Target, a recombinase family protein from Eubacteriales: MRDKKRCWLYGRVASPDKRALENQMNYLRSFAEKYQLNVVGESQDEASGLTLDRPGLNDFLEAVRQGRADTLLTKDLTRLGRDTMQTAAWITQLNTSGVGVFSVTDLIFWGL

Starting binder, a nanobody of 112 residues: EVQLVESGGGLVQAGGSLRLSCVASGIDVDHSLLAWYRQPPGNERDWVATILEDNTNEADSVKGRFTVSRDNAKNTLYLQMNSLEPEDTATYYCWDFVNSIWGQGTLVTVSS

The predicted pose of the binder on its target:
Amino acid sequence: MRDKKRCWLYGRVASPDKRALENQMNYLRSFAEKYQLNVVGESQDEASGLTLDRPGLNDFLEAVRQGRADTLLTKDLTRLGRDTMQTAAWITQLNTSGVGVFSVTDLIFWGL
Amino acid sequence: EVQLVESGGGLVQAGGSLRLSCVASGIDVDHSLLAWYRQPPGNERDWVATILEDNTNEADSVKGRFTVSRDNAKNTLYLQMNSLEPEDTATYYCWDFVNSIWGQGTLVTVSS
Repeated sequence: MRDKKRCWLYGRVASPDKRALENQMNYLRSFAEKYQLNVVGESQDEASGLTLDRPGLNDFLEAVRQGRADTLLTKDLTRLGRDTMQTAAWITQLNTSGVGVFSVTDLIFWGL
Repeated sequence: EVQLVESGGGLVQAGGSLRLSCVASGIDVDHSLLAWYRQPPGNERDWVATILEDNTNEADSVKGRFTVSRDNAKNTLYLQMNSLEPEDTATYYCWDFVNSIWGQGTLVTVSS
């Protein structure tokens, strides 16, 4: 018997667009409901993807530090960041701590 | 209880083909988020391919050579591996994301 993943839902838009951000979060919520995922939290940002230091991601990282979350769900990788190398490095750092990332529309897993 | 059992591994010459099977019980493969991973000798497990409903994606290293599919009547996930290379040598696992369940793995050895 294995523990279910403790999933955190994350969305981001580059510019203020409440409707687009709400649509991203509803997409993730519907996906999580359909597959009965264990959702332990959500966060979102209206911020540039050029840096990964933003409130919504920091909320996720705090949940990880507290042992509450072990998996990040995002609609696609661009919701995390626009700089490919920076985003890959960030994901690699999470993976070394046993934290996974799933890009839903891309069907790509990073980590276990 | 969910159980996944892989089979079909073996020794094959470079350029050859194999089809791996993952028989599932306790879940329906057509309503599950399933993936193939592989663990090369002395290395960590790496994502290979994902299937969800009618959609699939594969890691860049196997794209065009490996195809994931399923047979709902047999509740079985398949990995068709073509144009095998020595670096494809690994133990192959199927994985259920939602329940965080792994199979026992099946060894594929590709000789030059």

The site centers on a hydrophobic strand surface formed by target F102, L107, I108 and F109. Beside it lie a helix carrying target F31, K34 and Y35, and loops at both ends of the target chain. In the starting design, CDR1 rests on the strands, CDR2 spans strands and helix, and CDR3 sets F97 among target K5, L37, T71 and F109. Framework residues cover the target's tail at G111 and L112.

Every structure and binding change here comes from computation, and none was measured in a lab. Numbering is sequential along each chain, with no antibody scheme. Mutations are always in the binder, and each mutant is built on the working design, the best one so far.

## Mutant 1: positions 33 and 99

Which is predicted to bind more tightly, the starting design or a mutant with L33->P and N99->Q?

Result: The starting design, which stays.

L33 lies against target F102 and F109. Proline keeps F102 but trades F109 for target Y35, and binder Y37 loses its hydrogen bond to the target G111 backbone. Position 99 only grazes the target either way, so a looser hold around F109 may be the cost.

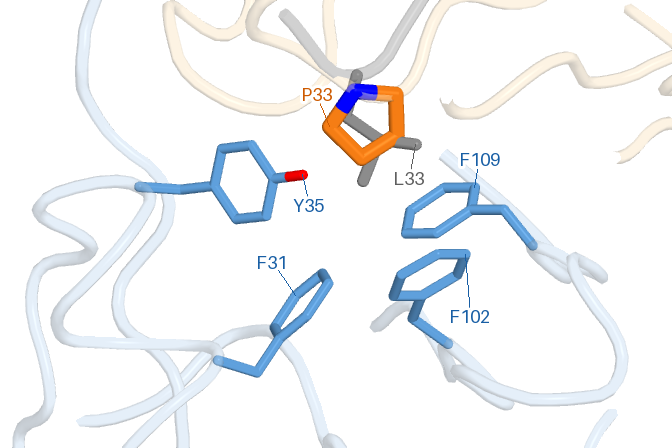
L33->P near target F31, Y35, F102 and F109, with the old side chain gray, the new one orange and target residues blue. Here and below, any dashes link polar atoms that lie close in one sampled model; the description keeps to bonds found in a majority of the models.

## Mutant 2: positions 31 and 33

How do H31->E and L33->P change binding?

Result: They erode predicted binding.

Position 31 stays at the fringe of target Y35, while P33 gives up target F102 and F109 for Y35. Proline is common to both setbacks, which makes it a suspect, though it is never tested alone.

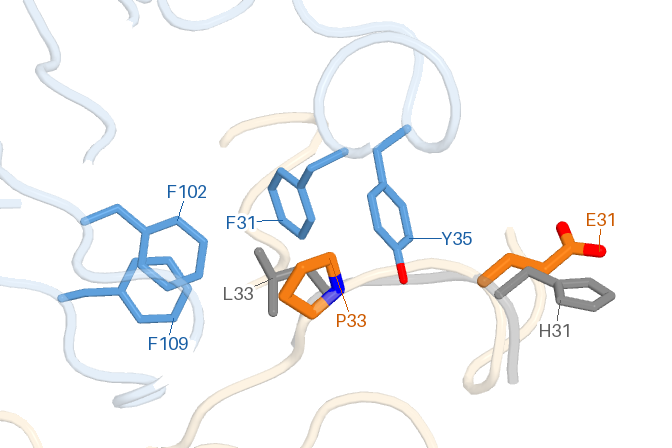
L33->P and H31->E with target F31, Y35, F102 and F109.

## Mutant 3: positions 31 and 99

How is binding affected by H31->E together with N99->Q?

Result: Positively, by prediction. This becomes the working design.

Before and after, position 31 only brushes target Y35, and position 99 target R2, D3 and K4. The contacts don't explain the gain.

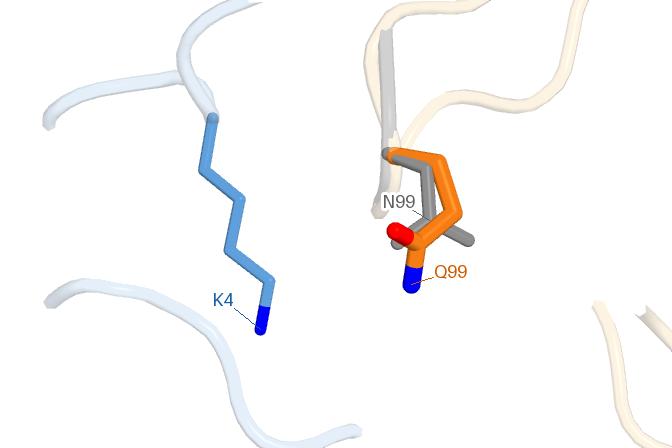
N99->Q beside target K4.

## Mutant 4: positions 33 and 100

Is the pairing of L33->P and S100->N enhancing, neutral or detrimental?

Result: Enhancing for computed affinity. Both mutations carry forward.

Like serine, N100 rests on target K5, but its longer amide side chain also hydrogen bonds to the target D3 backbone. P33 again lets go of target F109, which binder T50 now touches. The new bond may outweigh a cost from proline, or proline may suit this background better.

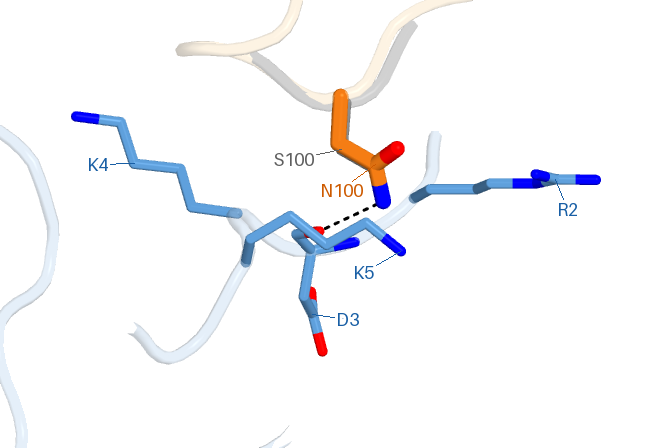
S100->N with target R2, D3, K4 and K5.

## Mutant 5: positions 50 and 57

Is the effect of T50->V and N57->P on affinity positive, negative or null?

Result: Strongly negative in the prediction.

T50 and N57 hydrogen bond to the backbone of target L107 and D106, respectively. Valine and proline both touch L107, but neither side chain can make such a bond. This stretch of target backbone seems to need polar partners.

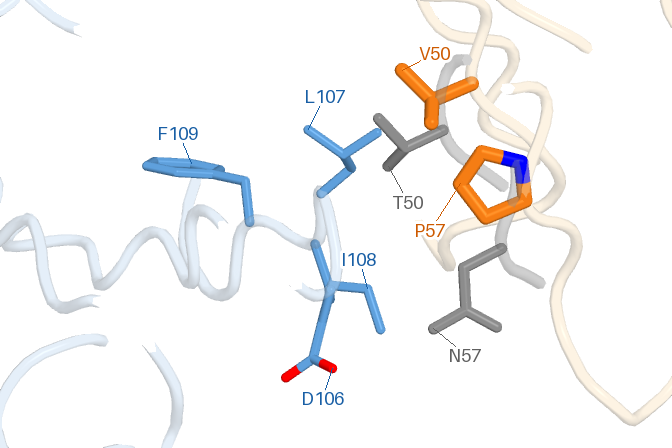
T50->V and N57->P along target D106, L107, I108 and F109.

## Mutant 6: positions 33 and 52

Compare the working design with a P33->W, L52->Q mutant: which should bind more tightly?

Result: The working design, by a wide predicted margin.

Tryptophan adds target F31 and Y35 to proline's contact with F102. Glutamine hydrogen bonds to target Y35 but gives up leucine's packing against F31, Y35 and L107. Lost hydrophobic cover at 52, excess bulk at 33, or both could be responsible.

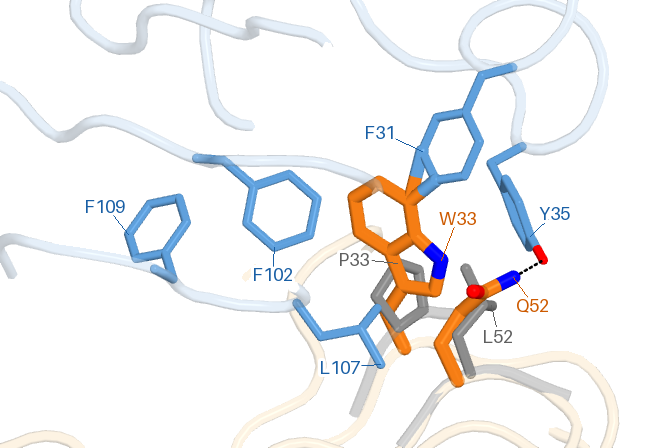
P33->W and L52->Q among target F31, Y35, F102, L107 and F109.

## Mutant 7: positions 32, 52 and 98

What do S32->H, L52->V and V98->T do to binding?

Result: They boost modelled binding, and all three join the working design.

V98 lies against target Y35 and L37. Threonine has a similar shape but carries a hydroxyl, and it bonds to the target Y35 backbone while touching Q36. V52 keeps target Y35 and L107 but loses F31, and position 32 remains peripheral. Binder P33 now reaches target F31, and binder Y37 regains its bond to target G111. The bond from T98 plausibly helps, but no mutation is isolated.

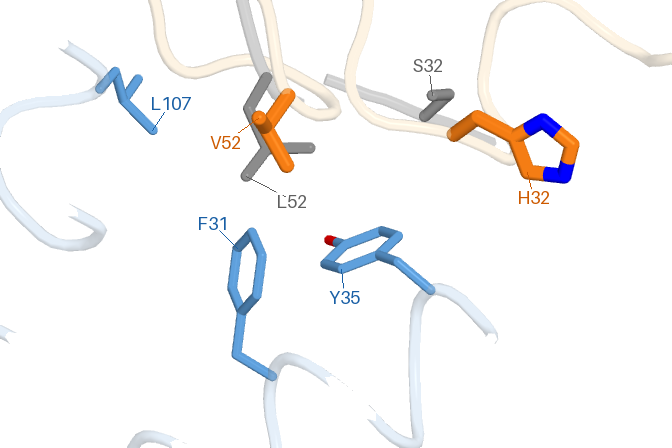
L52->V and S32->H near target F31, Y35 and L107.

## Mutant 8: positions 33, 52 and 97

How is binding affected by P33->K, V52->T and F97->S?

Result: Very negatively, according to the prediction.

The mutant cannot be placed reliably, so its contacts are unknown. In the working design, F97 fills a pocket lined by target K5, C7, L37, T71, F102 and F109. Serine would probably leave it mostly empty, while the other mutations put polar groups against the helix's aromatic rings.

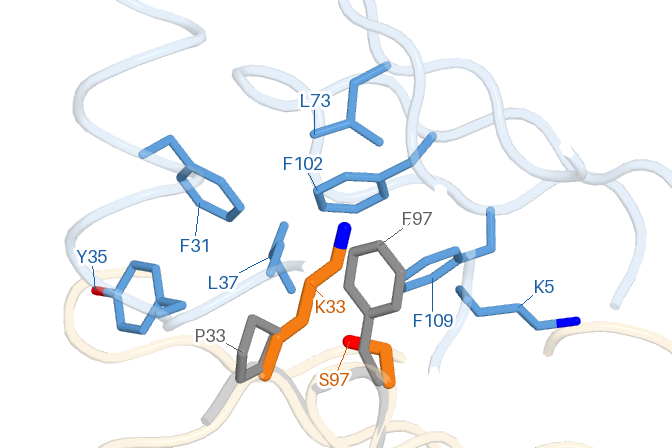
F97->S and P33->K laid onto the earlier design's pose, with target K5, F31, Y35, L37, L73, F102 and F109.

## Mutant 9: positions 97 and 100

Would you class F97->R with N100->V as enhancing, neutral or detrimental?

Result: Highly detrimental to predicted affinity.

Again there is no trustworthy pose. Arginine would bring a charge into F97's largely hydrophobic pocket, and valine's side chain could not replace N100's bond to target D3. Either may matter.

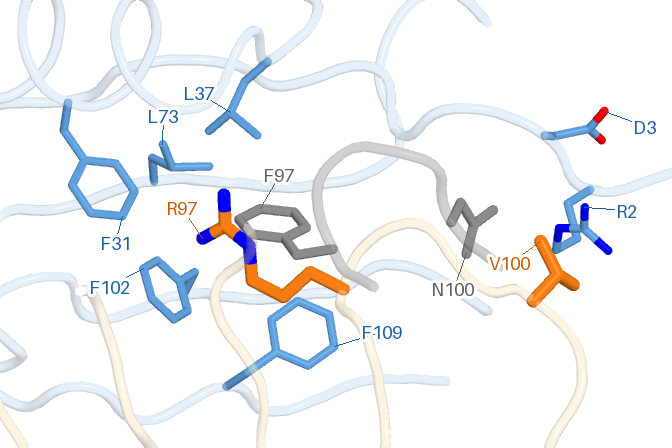
F97->R and N100->V with target R2, D3, F31, L37, L73, F102 and F109.

## Mutant 10: positions 33 and 97

Do P33->L and F97->Y have a positive, negative or null effect?

Result: Negative, with a large drop in computed affinity.

L33 adds contact with target F102 and F109. Y97 hydrogen bonds to target T71 but loses F102, and binder E53 loses its hold on target Y35. Since leucine served at 33 in earlier working designs, the cost of burying tyrosine's hydroxyl is a reasonable guess.

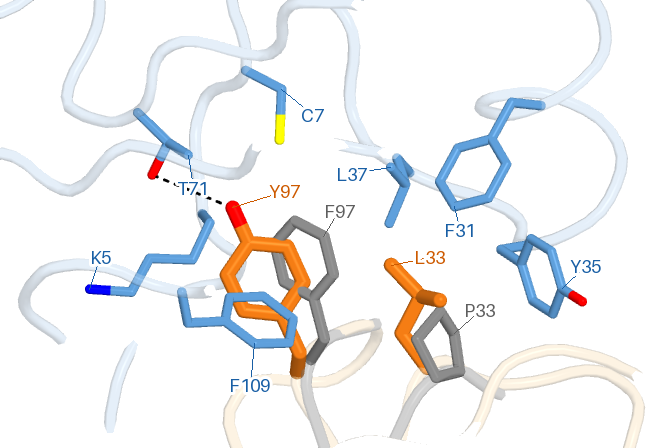
F97->Y and P33->L among target K5, C7, F31, Y35, L37, T71 and F109.

## Mutant 11: positions 50, 57 and 100

Which is expected to bind more tightly, the working design or its T50->V, N57->D, N100->T mutant?

Result: The working design is predicted to, by far.

The hydrogen bonds to the backbone of target L107, D106 and D3 all disappear, although V50 still touches target L107 and T100 target K5. D57 also puts a negative charge near target D106, which may add repulsion.

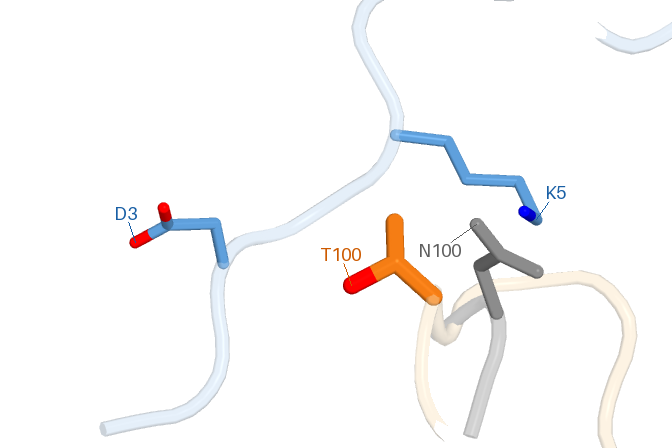
N100->T beside target D3 and K5, with the old binder laid onto the new pose.

## Mutant 12: positions 33, 35 and 98

How do P33->M, A35->W and T98->Q change binding?

Result: They sharply erode predicted binding.

M33 adds target L37 and F102, W35 spreads from target F109 onto F102 and I108, and Q98 keeps the bond to target Y35. Yet framework Y37, R45 and W47 lose contact with target G111, L112 and F109, respectively. The larger side chains may prop the framework away.

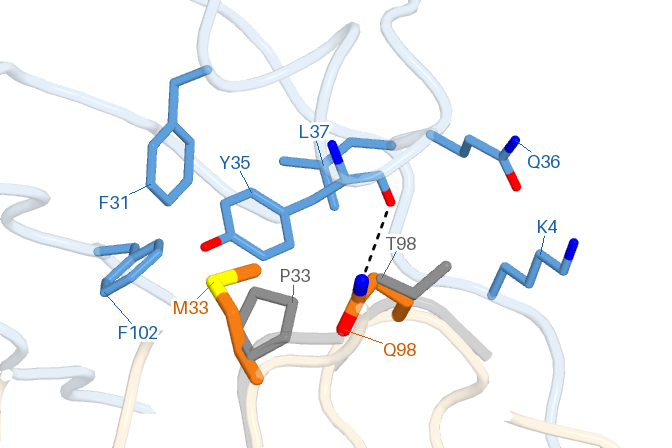
P33->M and T98->Q with target K4, F31, Y35, Q36, L37 and F102.

## Mutant 13: positions 98 and 100

How does binding respond to T98->V and N100->D?

Result: Negatively, with a large modelled loss.

V98 returns to target L37 and drops the bond to the Y35 backbone. D100 forms salt bridges with target R2 and K5 but loses the bond to D3. Charge pairs on a probably flexible terminus seem a poor exchange for those backbone bonds.

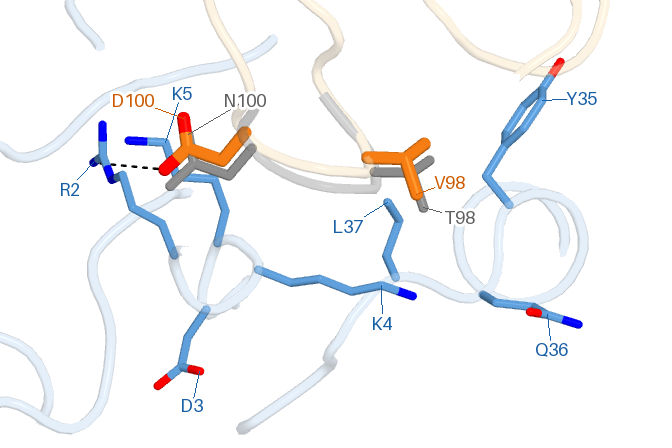
N100->D and T98->V with target R2, D3, K4, K5, Y35, Q36 and L37.

## Mutant 14: positions 33, 50 and 98

Are P33->G, T50->H and T98->I together enhancing, neutral or detrimental?

Result: Severely detrimental, as computed.

No dependable pose emerges, so any explanation is tentative. Glycine would remove proline's packing on target F31 and Y35, histidine may be too big for T50's place at target L107, and isoleucine lacks T98's hydroxyl.

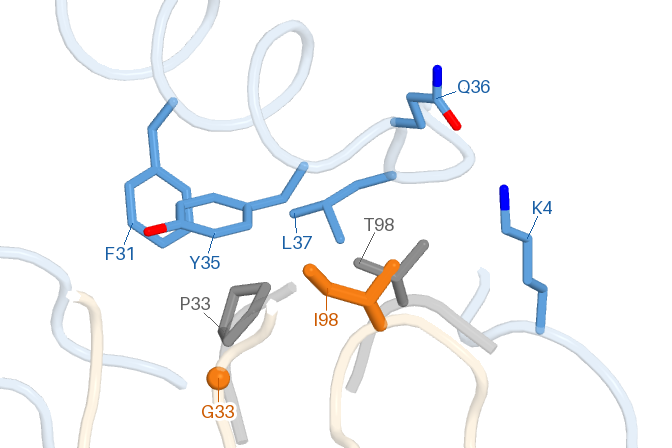
T98->I and P33->G near target K4, F31, Y35, Q36 and L37.

## Mutant 15: positions 50 and 97

Is the effect of T50->S and F97->W positive, negative or null?

Result: Negative, and predicted affinity falls a long way.

Serine preserves the bond to target L107, which points suspicion toward tryptophan. W97 reaches target F31 and L73 but leaves C7 and T71, and binder W47 loses target F109. The larger ring may fit only by shifting its neighbors.

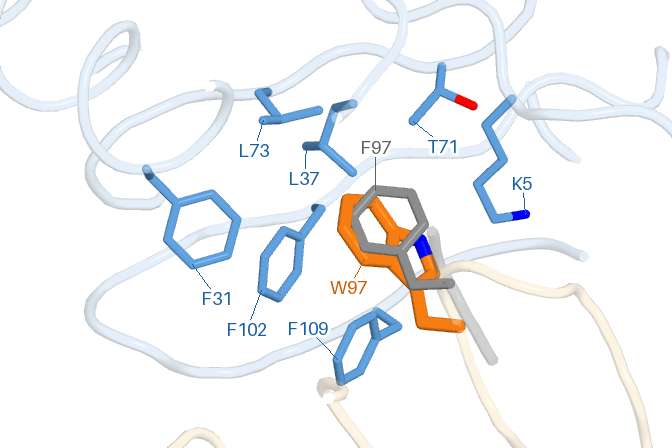
F97->W among target K5, F31, L37, T71, L73, F102 and F109.

## Mutant 16: positions 50, 53 and 57

Set T50->N, E53->Q and N57->L against the working design: which should bind more tightly?

Result: The working design, with far stronger predicted binding.

N50 still bonds to target L107. Neutral Q53 touches target K34 but loses the salt bridge to it and the hydrogen bond to Y35. L57 swaps the bond to target D106 for packing on L107. These polar losses probably contribute.

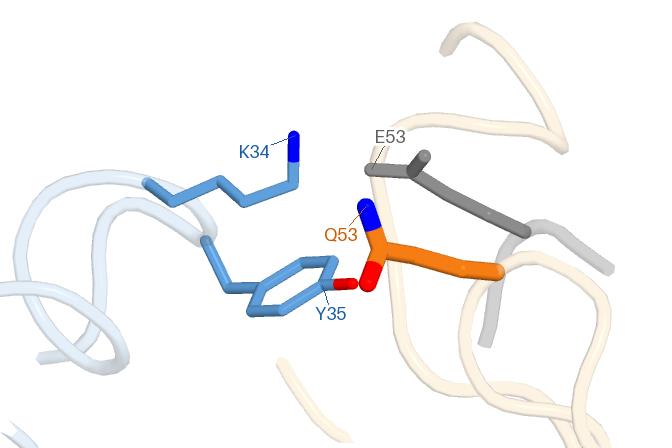
E53->Q beside target K34 and Y35.

## The final design

Mutant 7 is the overall best, with a confidently modelled interface and predicted binding far better than the start. It carries H31->E, S32->H, L33->P, L52->V, V98->T, N99->Q and S100->N.

Final sequence: EVQLVESGGGLVQAGGSLRLSCVASGIDVDEHPLAWYRQPPGNERDWVATIVEDNTNEADSVKGRFTVSRDNAKNTLYLQMNSLEPEDTATYYCWDFTQNIWGQGTLVTVSS

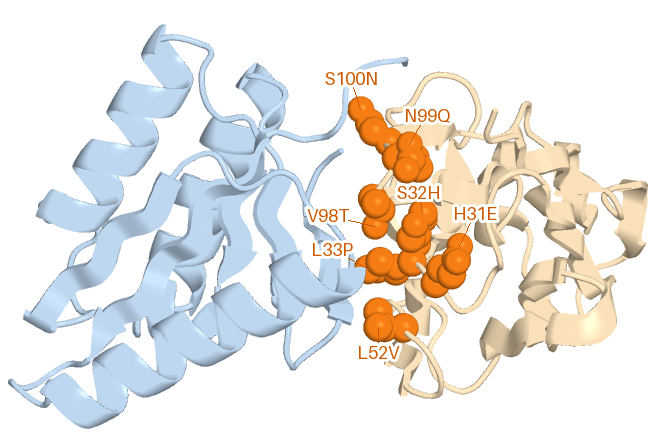
The whole final complex, with the target pale blue, the binder pale orange and side chains that differ from the start as orange spheres.

## What this target wants

The predictions favor a closely fitted hydrophobic center surrounded by hydrogen bonds, though mutations always came in groups and single-position lessons are inferences. Phenylalanine suits binder position 97, in the pocket by target L37, F102 and F109. Compact nonpolar residues suit binder 33, 35 and 52, while framework Y37, R45, W47 and W102 cover the target from I108 to L112.

Around that center, the predictions favor small, neutral polar side chains that bond to target backbone: binder T50 to L107, N57 to D106, T98 to Y35 and N100 to D3. Glutamate at binder 53 complements target K34 and Y35.

They disfavor replacing F97, even with another aromatic, adding large side chains at binder 33 and 35, and trading backbone hydrogen bonds for hydrophobic contact or new salt bridges.